Researcher: The target is a MoaD family protein from Halorhabdus, possibly just one domain of it, and the binder is a nanobody.

Target sequence: MDVSWKLFATLREAAGQAEVQVAVGTDGTVADALEELLEEYPTLETDALDGNELRAHISVVHNGVRIDEPLASDRELADGDELALLPPLSGG

Starting nanobody: QVQLQESGGGSVQPGGSLTLSCAASGYPISLLATGWFRQAPGKENEGVAAIARLSGRTTYADSVKGRFTISRDNAKDTVYLRMNSLKPEDTAIYYCASTTRPRGRFEDYEYWGQGTQVTVSS

Co-folded model of the target and the binder:
């Protein structure tokens, strides 16, 4: 299935694109989708992750709903879903 | 500095089983994506199985699906490849490889072990 990542601010700048489509399996999770994004745009890793955790104040939104603990989430993704990776806005 | 050491190779008859181990040192295995690769005589290196860093999702080459299982034990800093129903075509040097990227794929691994021989013959 295909889902899209929307990237904003410094994350958009680091990727060079505002939107990236990634393919995940039918039981794909937010962690799977993030892995696909970082595989294509490895420069995002230092801005988004600290080890295996999202950096403080980085948020993930799924179809308009903010996800608590996105990398541990078992929320189901559907074909055509939108995910957003939001940096902190304090620097902007 | 990541160091990888394979073990568990050997000779078995067709239909037999082996379990390979890949012990990591110098870096936690939990922060690495890890894969098993193999190179048979006269053939190019091919990916066999991989386990992703963040999700833990496993990926297998079509030739080994249903027969091989990759797993990771973060407490022991070790990744395993359990190989069942072995065939002569599985004869190869098996390499453990890893990367700090969050891969579930077989491309561009950064760190490699020295390899362990697996031989399947009657």
């Amino acid at each position: 299935m295909d889902v899209s990542w929307k990237l904003f601010a410094t994350l958009r700048e680091a990727a060079g694109q505002a939107e990236v489509q990634v393919a995940v399996g039918t039981d794909g999770t937010v962690a799977d989708a993030l892995e696909e994004l970082l595989e294509e745009y490895p420069t995002l890793e230092t801005d988004a992750l600290d080890g295996n955790e999202l950096r403080a104040h980085i948020s993930v939104v799924h179809n308009g709903v903010r996800i608590d603990e996105p990398l541990a989430s078992d929320r189901e993704l559907a074909d055509g879903d939108e995910l957003a990776l939001l940096p902190p806005l304090s620097g902007g | 500095q990541v160091q990888l050491q394979e073990s568990g190779g050997g000779s078995v008859q067709p239909g037999g089983s082996l379990t390979l181990s890949c012990a990591a040192s110098g870096y936690p295995i939990s922060l690495l994506a890890t894969g098993w690769f193999r190179q048979a005589p006269g053939k190019e290196n091919e990916g066999v199985a991989a386990i992703a860093r963040l999700s833990g999702r496993t990926t297998y080459a079509d030739s080994v699906k249903g027969r091989f299982t990759i797993s990771r034990d973060n407490a022991k800093d070790t990744v395993y490849l359990r190989m069942n129903s072995l065939k002569p075509e599985d004869t190869a040097i098996y390499y453990c490889a890893s990367t700090t990227r969050p891969r579930g794929r077989f491309e561009d691994y950064e760190y490699w072990g020295q390899g362990t021989q697996v031989t399947v013959s009657s």

Where is the site?

Modeller: It covers an acidic helical stretch of the target, including Asp32, Glu35, Leu38 and Glu39, along with nearby Glu45 and loop residues such as Asp27, Gly51 and Asn52. Numbering runs sequentially along each chain, with no antibody scheme. All the structures and binding effects we discuss are computed, and none is measured. Each round is compared with the template, the best design up to that point.

Researcher: Start with the binder's Pro102→Leu, in CDR3. Gain, loss, or wash?

Modeller: A predicted gain, so it becomes the template. Proline rests against the target's Leu38. Leucine keeps that contact, reaches Glu35 and makes a backbone hydrogen bond to Glu39, plausibly because it has the backbone NH that proline lacks. Neighbouring Arg103 also gains a backbone bond to Glu39, though the binder's Arg105 loses its salt bridge to the target's Glu36.

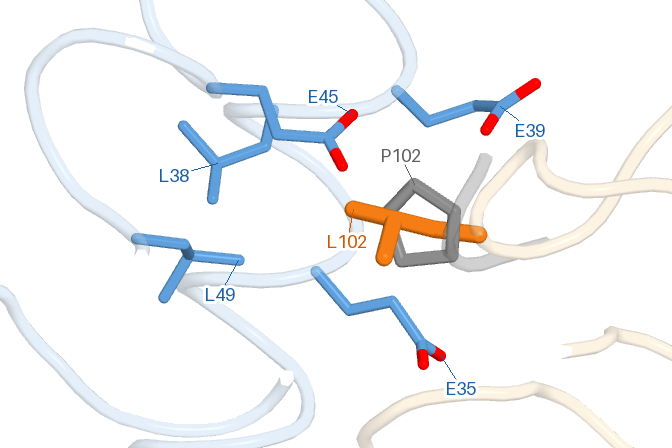
Pro102→Leu beside target Glu35, Leu38 and Glu39, with the old side chain gray, the new one orange and target residues blue. Only one of the repeated predictions is pictured each time, with dashes for its possible hydrogen bonds; the text counts only contacts that most of the models share.

Researcher: What impact does Ser30→Asp/Leu31→Asp, in CDR1, have on binding?

Modeller: Predicted binding falls sharply, and no reliable pose emerges. In the template, Ser30's backbone bonds to the target's Asn52, while Leu31 lies against Gly51 and Asn52. The pair removes a hydrophobic side chain and brings negative charge toward an acidic target. Either could hurt, and the mutations can't be separated here.

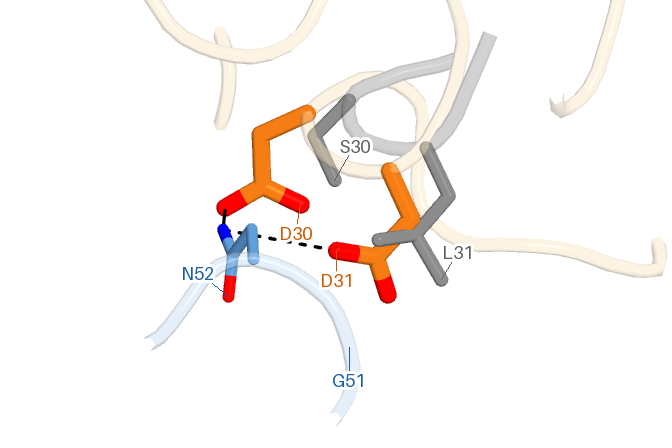
Ser30→Asp/Leu31→Asp with target Gly51 and Asn52.

Researcher: Does Leu102→Met/Arg103→Leu, in CDR3, make the binder less effective?

Modeller: No, it is predicted to be more effective, and both mutations carry forward. Met102 keeps leucine's contacts and extends to the target's Glu45. Leu103 gives up arginine's salt bridge to Glu36 but sits against Glu35 and Glu39, retaining the backbone bond. Glutamate has a nonpolar stem, which may explain why hydrophobic residues suit this spot. The credit belongs to the pair.

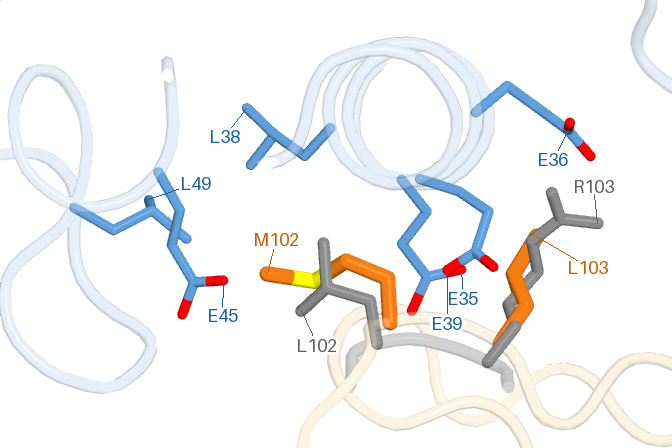
Leu102→Met/Arg103→Leu among target Glu35, Glu36, Leu38, Glu39 and Glu45.

Researcher: A quick check on Arg57→Leu, in CDR2: gain, loss, or wash?

Modeller: A large predicted loss, with no dependable placement of the binder. Arg57 forms salt bridges to the target's Asp27 and Asp32 and a hydrogen bond to the Asp27 backbone. Leucine's side chain can supply none of these, so this patch seems to need charge pairing.

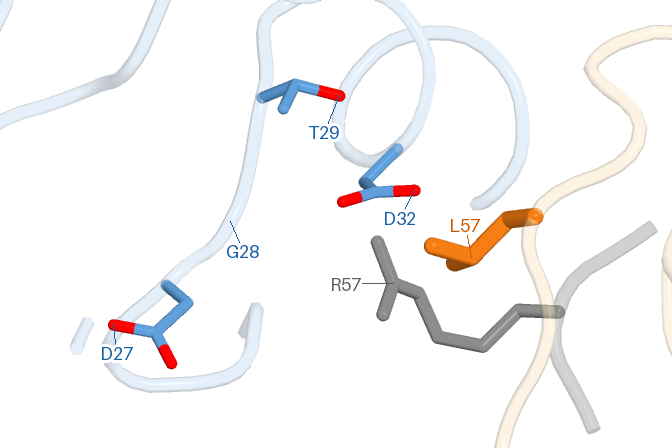
Arg57→Leu near target Asp27, Thr29 and Asp32.

Researcher: How does Leu54→Tyr, also in CDR2, affect binding strength?

Modeller: Modelled binding drops steeply, and the pose becomes uncertain. Leu54 nestles among the target's Leu34, Glu35, Asn52 and Leu71, with its backbone bonded to Glu35. Tyrosine's rigid ring and polar tip probably fit that space poorly.

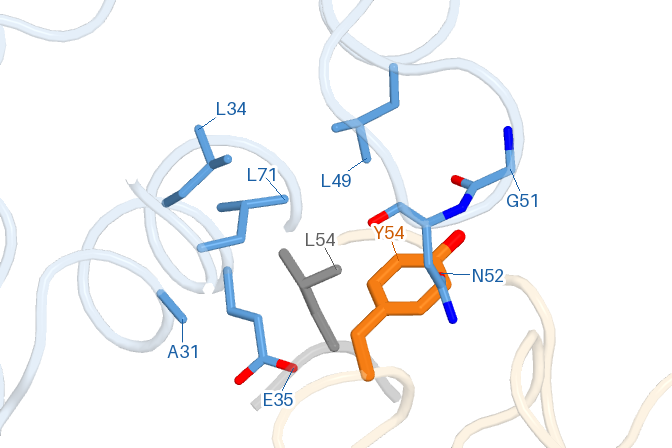
Leu54→Tyr laid onto the template's pose, among target Leu34, Glu35, Asn52 and Leu71.

Researcher: Is the binder less effective with Arg53→Ser, next door?

Modeller: Yes, far less in the prediction, which finds no convincing arrangement. Arg53 pairs with the target's Glu45 and hydrogen-bonds to Asn52 and the Gly51 backbone, while its own backbone bonds to Glu35. It links the helical surface to the loop, and serine is presumably too short, as well as uncharged, to do that.

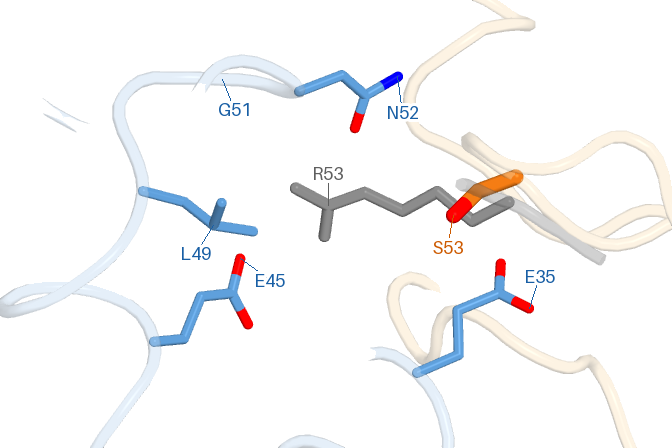
Arg53→Ser laid onto the template's pose, with target Glu35, Glu45, Gly51 and Asn52.

Researcher: Back in CDR3, is Leu103→Ala a gain, a loss, or a wash?

Modeller: A predicted loss. Alanine still touches the target's Glu39 and keeps the backbone bond to it, but no longer reaches Glu35. That suggests leucine's extra length contributes by covering more of the helix.

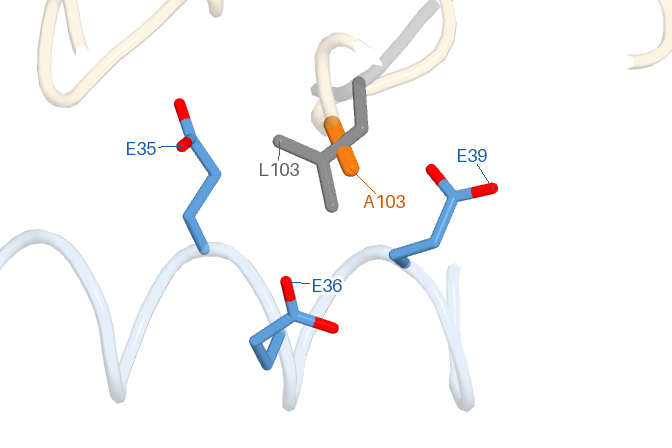
Leu103→Ala beside target Glu35, Glu36 and Glu39.

Researcher: What does Ser30→Trp/Leu31→Ile, in CDR1, do to binding strength?

Modeller: It is expected to decrease greatly. Trp30 keeps the backbone bond and settles against the target's Gly51 and Asn52, but Ile31 only grazes the surface that leucine covers. Elsewhere, the binder's Leu54 loses the target's Leu71, and its Arg101 loses a hydrogen bond to the Glu39 backbone. The pair may shift the whole binder, though neither mutation can be singled out.

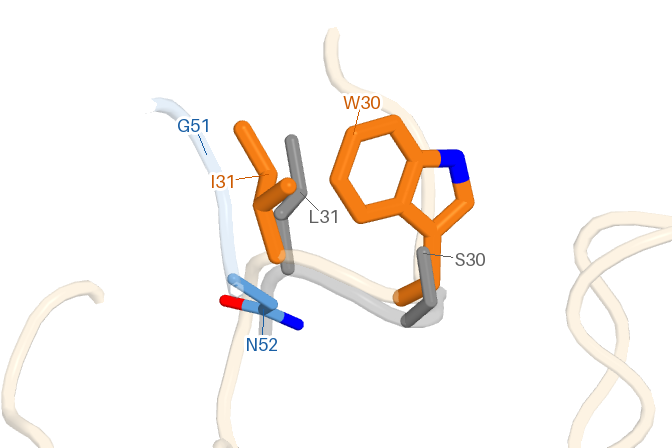
Ser30→Trp/Leu31→Ile with target Gly51 and Asn52.

Researcher: Does Arg57→Tyr, in CDR2, leave the binder less effective?

Modeller: Yes, by a wide predicted margin, and without a trustworthy pose. Tyrosine is large and can donate a hydrogen bond, but it cannot replace arginine's salt bridges to the target's Asp27 and Asp32. Together with the leucine result, this points toward positive charge being important here.

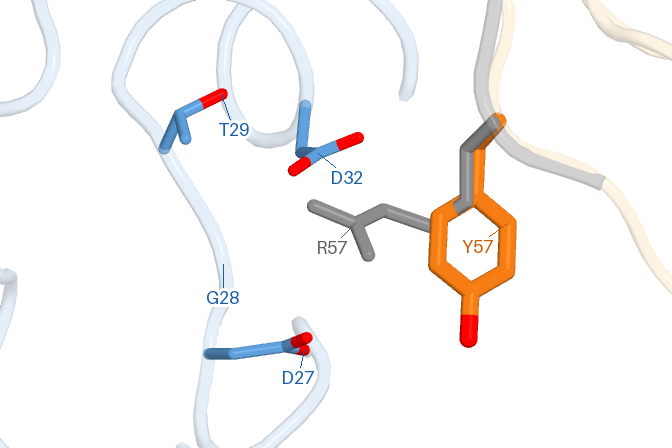
Arg57→Tyr laid onto the template's pose, near target Asp27, Thr29 and Asp32.

Researcher: And Ser30→Ala alone, in CDR1: gain, loss, or wash?

Modeller: About a wash in the prediction, so the template keeps serine. The hydrogen bond to the target's Asn52 comes from the binder's backbone, and alanine makes it too. The serine hydroxyl appears dispensable.

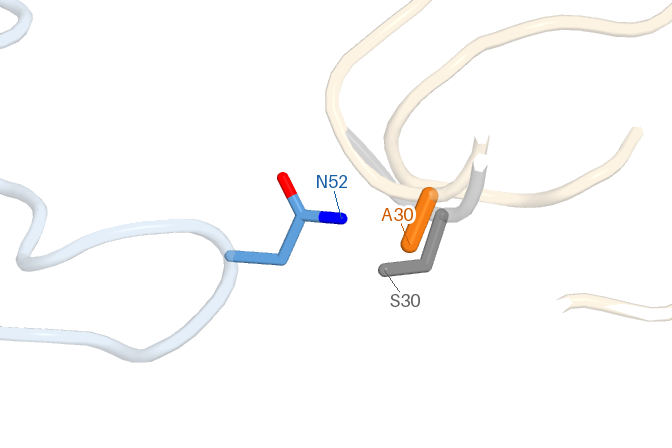
Ser30→Ala beside target Asn52.

Researcher: What is the impact of Ser55→Thr, in CDR2?

Modeller: Predicted binding strength increases, and this becomes the template. Serine hydrogen-bonds to the target's Asp32 and Glu35. Threonine drops the Asp32 bond, keeps the side-chain and backbone bonds to Glu35, and fits against Ala31, Asp32 and Glu35. Its extra methyl group likely fills space while the hydroxyl remains useful. The binder's Met102 also gains packing against Glu39.

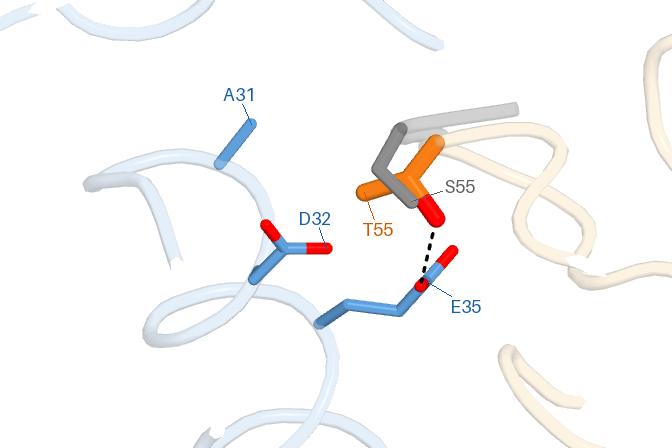
Ser55→Thr beside target Ala31, Asp32 and Glu35.

Researcher: Does the binder's Ala52→Asn, in the same loop, make it less effective?

Modeller: Yes, much less as modelled, and no clear binding position is found. Alanine only brushes the target's Glu35, so lost contacts don't explain this. A larger side chain might crowd the interface or disturb CDR2.

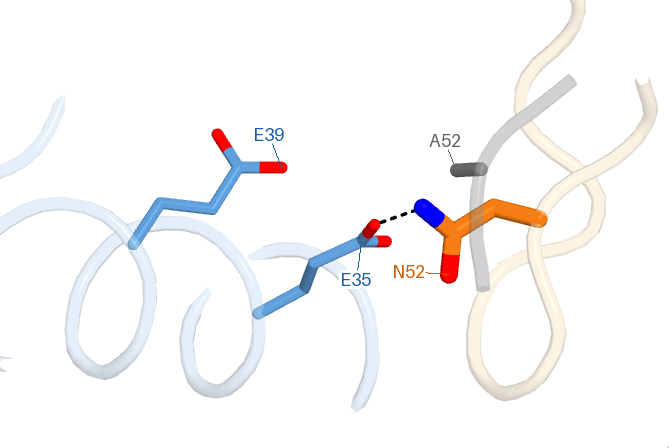
The binder's Ala52→Asn near target Glu35 and Glu39.

Researcher: Is Arg57→Pro/Leu103→Val, across CDR2 and CDR3, a gain, a loss, or a wash?

Modeller: A heavy predicted loss, with the pose unresolved. Proline removes arginine's salt bridges to the target's Asp27 and Asp32 and may distort the loop. Valine shortens the side chain lying on Glu35 and Glu39. The earlier Arg57 replacements suggest proline could be enough to explain it, but valine's share is unknown.

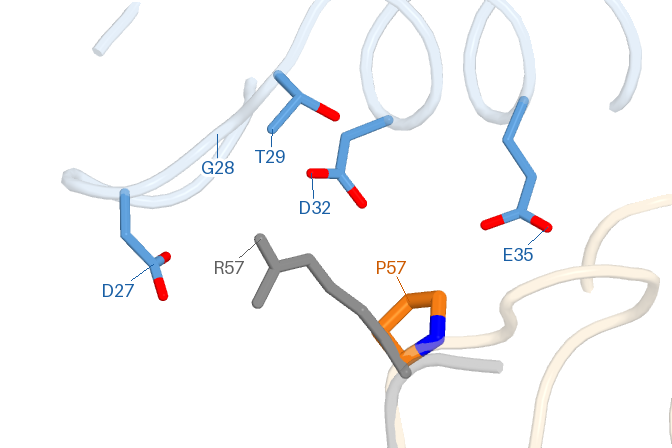
Arg57→Pro laid onto the template's pose, near target Asp27, Thr29 and Asp32.

Researcher: How does Thr55→Asn/Arg101→Lys, again spanning both loops, change binding?

Modeller: Computed binding weakens greatly. Asn55 touches the target's Ala31 and bonds to Asp32, but loses threonine's packing on Asp32 and Glu35 and its side-chain bond to Glu35. Lys101 still touches Glu39, without arginine's salt bridge or its bond to that residue's backbone. The binder's Met102 loses its Glu39 packing too. Keeping a positive charge doesn't guarantee the same interactions, although either mutation could drive the decline.

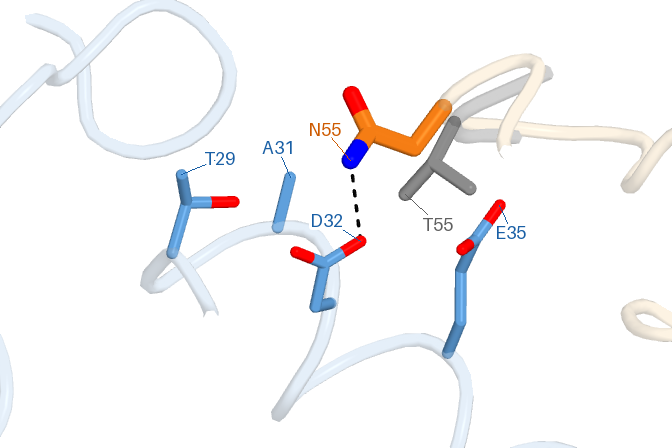
Thr55→Asn among target Thr29, Ala31, Asp32 and Glu35.

Researcher: Does Arg101→Tyr/Arg105→Glu, in CDR3, make the binder less effective?

Modeller: Yes, it is predicted to be less effective. Tyr101 leans on the target's Glu39 but loses arginine's salt bridge and hydrogen bond. Arg105 has only marginal contact with Glu39, and glutamate there puts a like charge close to it. The binder's Arg57 also loses packing on Asp32. Poorer charge matching is a likely cause, with the blame undivided.

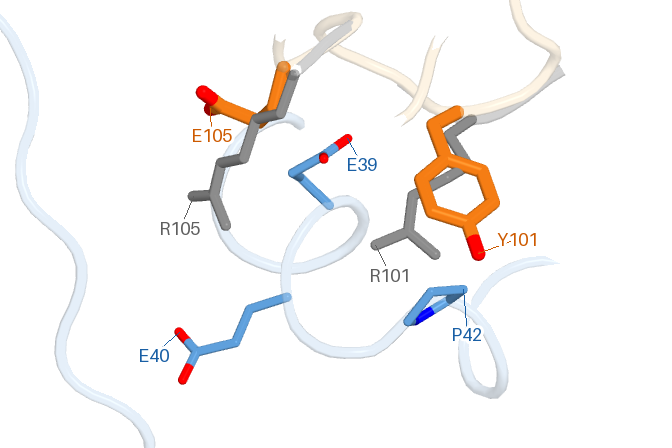
Arg101→Tyr/Arg105→Glu near target Glu39, Glu40 and Pro42.

Researcher: What about Leu54→His, in CDR2: gain, loss, or wash?

Modeller: A large predicted loss, with no credible pose. In this template, Leu54 sits against the target's Glu35 and Asn52 and bonds to Glu35 through its backbone. Histidine is smaller than tyrosine, but both are flat rings with polar atoms, so the space seems to prefer leucine's aliphatic shape.

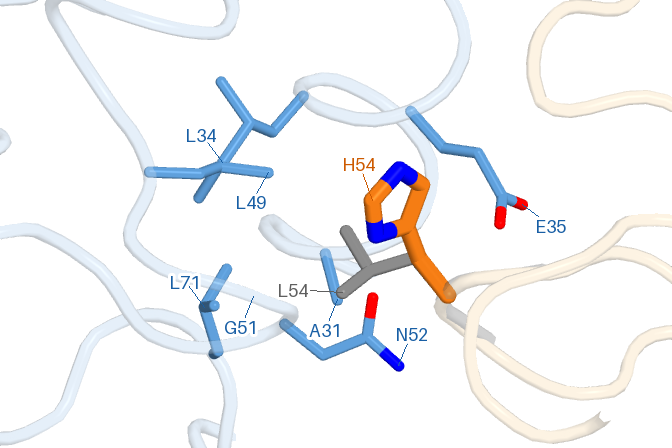
Leu54→His laid onto the template's pose, among target Leu34, Glu35, Asn52 and Leu71.

Researcher: Which design is best overall?

Modeller: The one carrying Ser55→Thr/Pro102→Met/Arg103→Leu. It is predicted to bind far better than the starting nanobody, with moderate confidence in the modelled interface.

Final sequence: QVQLQESGGGSVQPGGSLTLSCAASGYPISLLATGWFRQAPGKENEGVAAIARLTGRTTYADSVKGRFTISRDNAKDTVYLRMNSLKPEDTAIYYCASTTRMLGRFEDYEYWGQGTQVTVSS

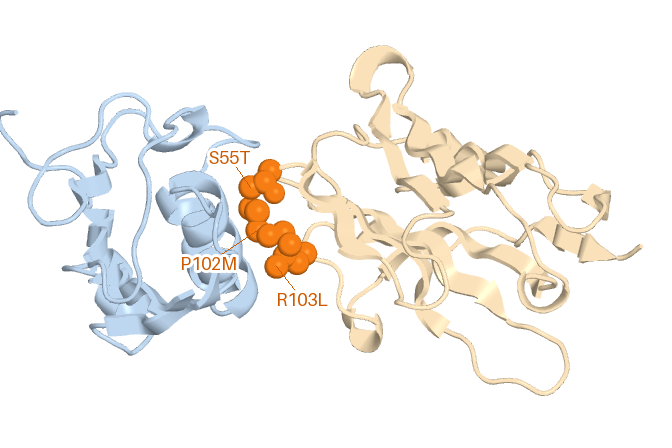
The whole final complex, with the target pale blue, the binder pale orange and side chains that differ from the start as orange spheres.

Researcher: So what does this target want from a binder?

Modeller: The predictions favor well-placed arginines around close packing on the acidic helix. The binder's Arg53 pairs with the target's Glu45, and Arg57 with Asp27 and Asp32. Arg101 pairs with Glu39, though it is only ever changed alongside another residue.

Along the helix, they favor leucine at binder position 54, threonine's hydroxyl and methyl at 55, and methionine and leucine at 102 and 103, whose backbones also bond to the target's Glu39. In CDR1, position 30 accepts serine or alanine, and Leu31 is worth keeping against the target's Gly51 and Asn52, on evidence from paired mutations.

They disfavor uncharged replacements for the binder's Arg53 or Arg57, rings at 54, enlarging Ala52 to asparagine and trimming Leu103 to alanine. Added acidic residues also look unfavorable, though they too appear only in paired mutations.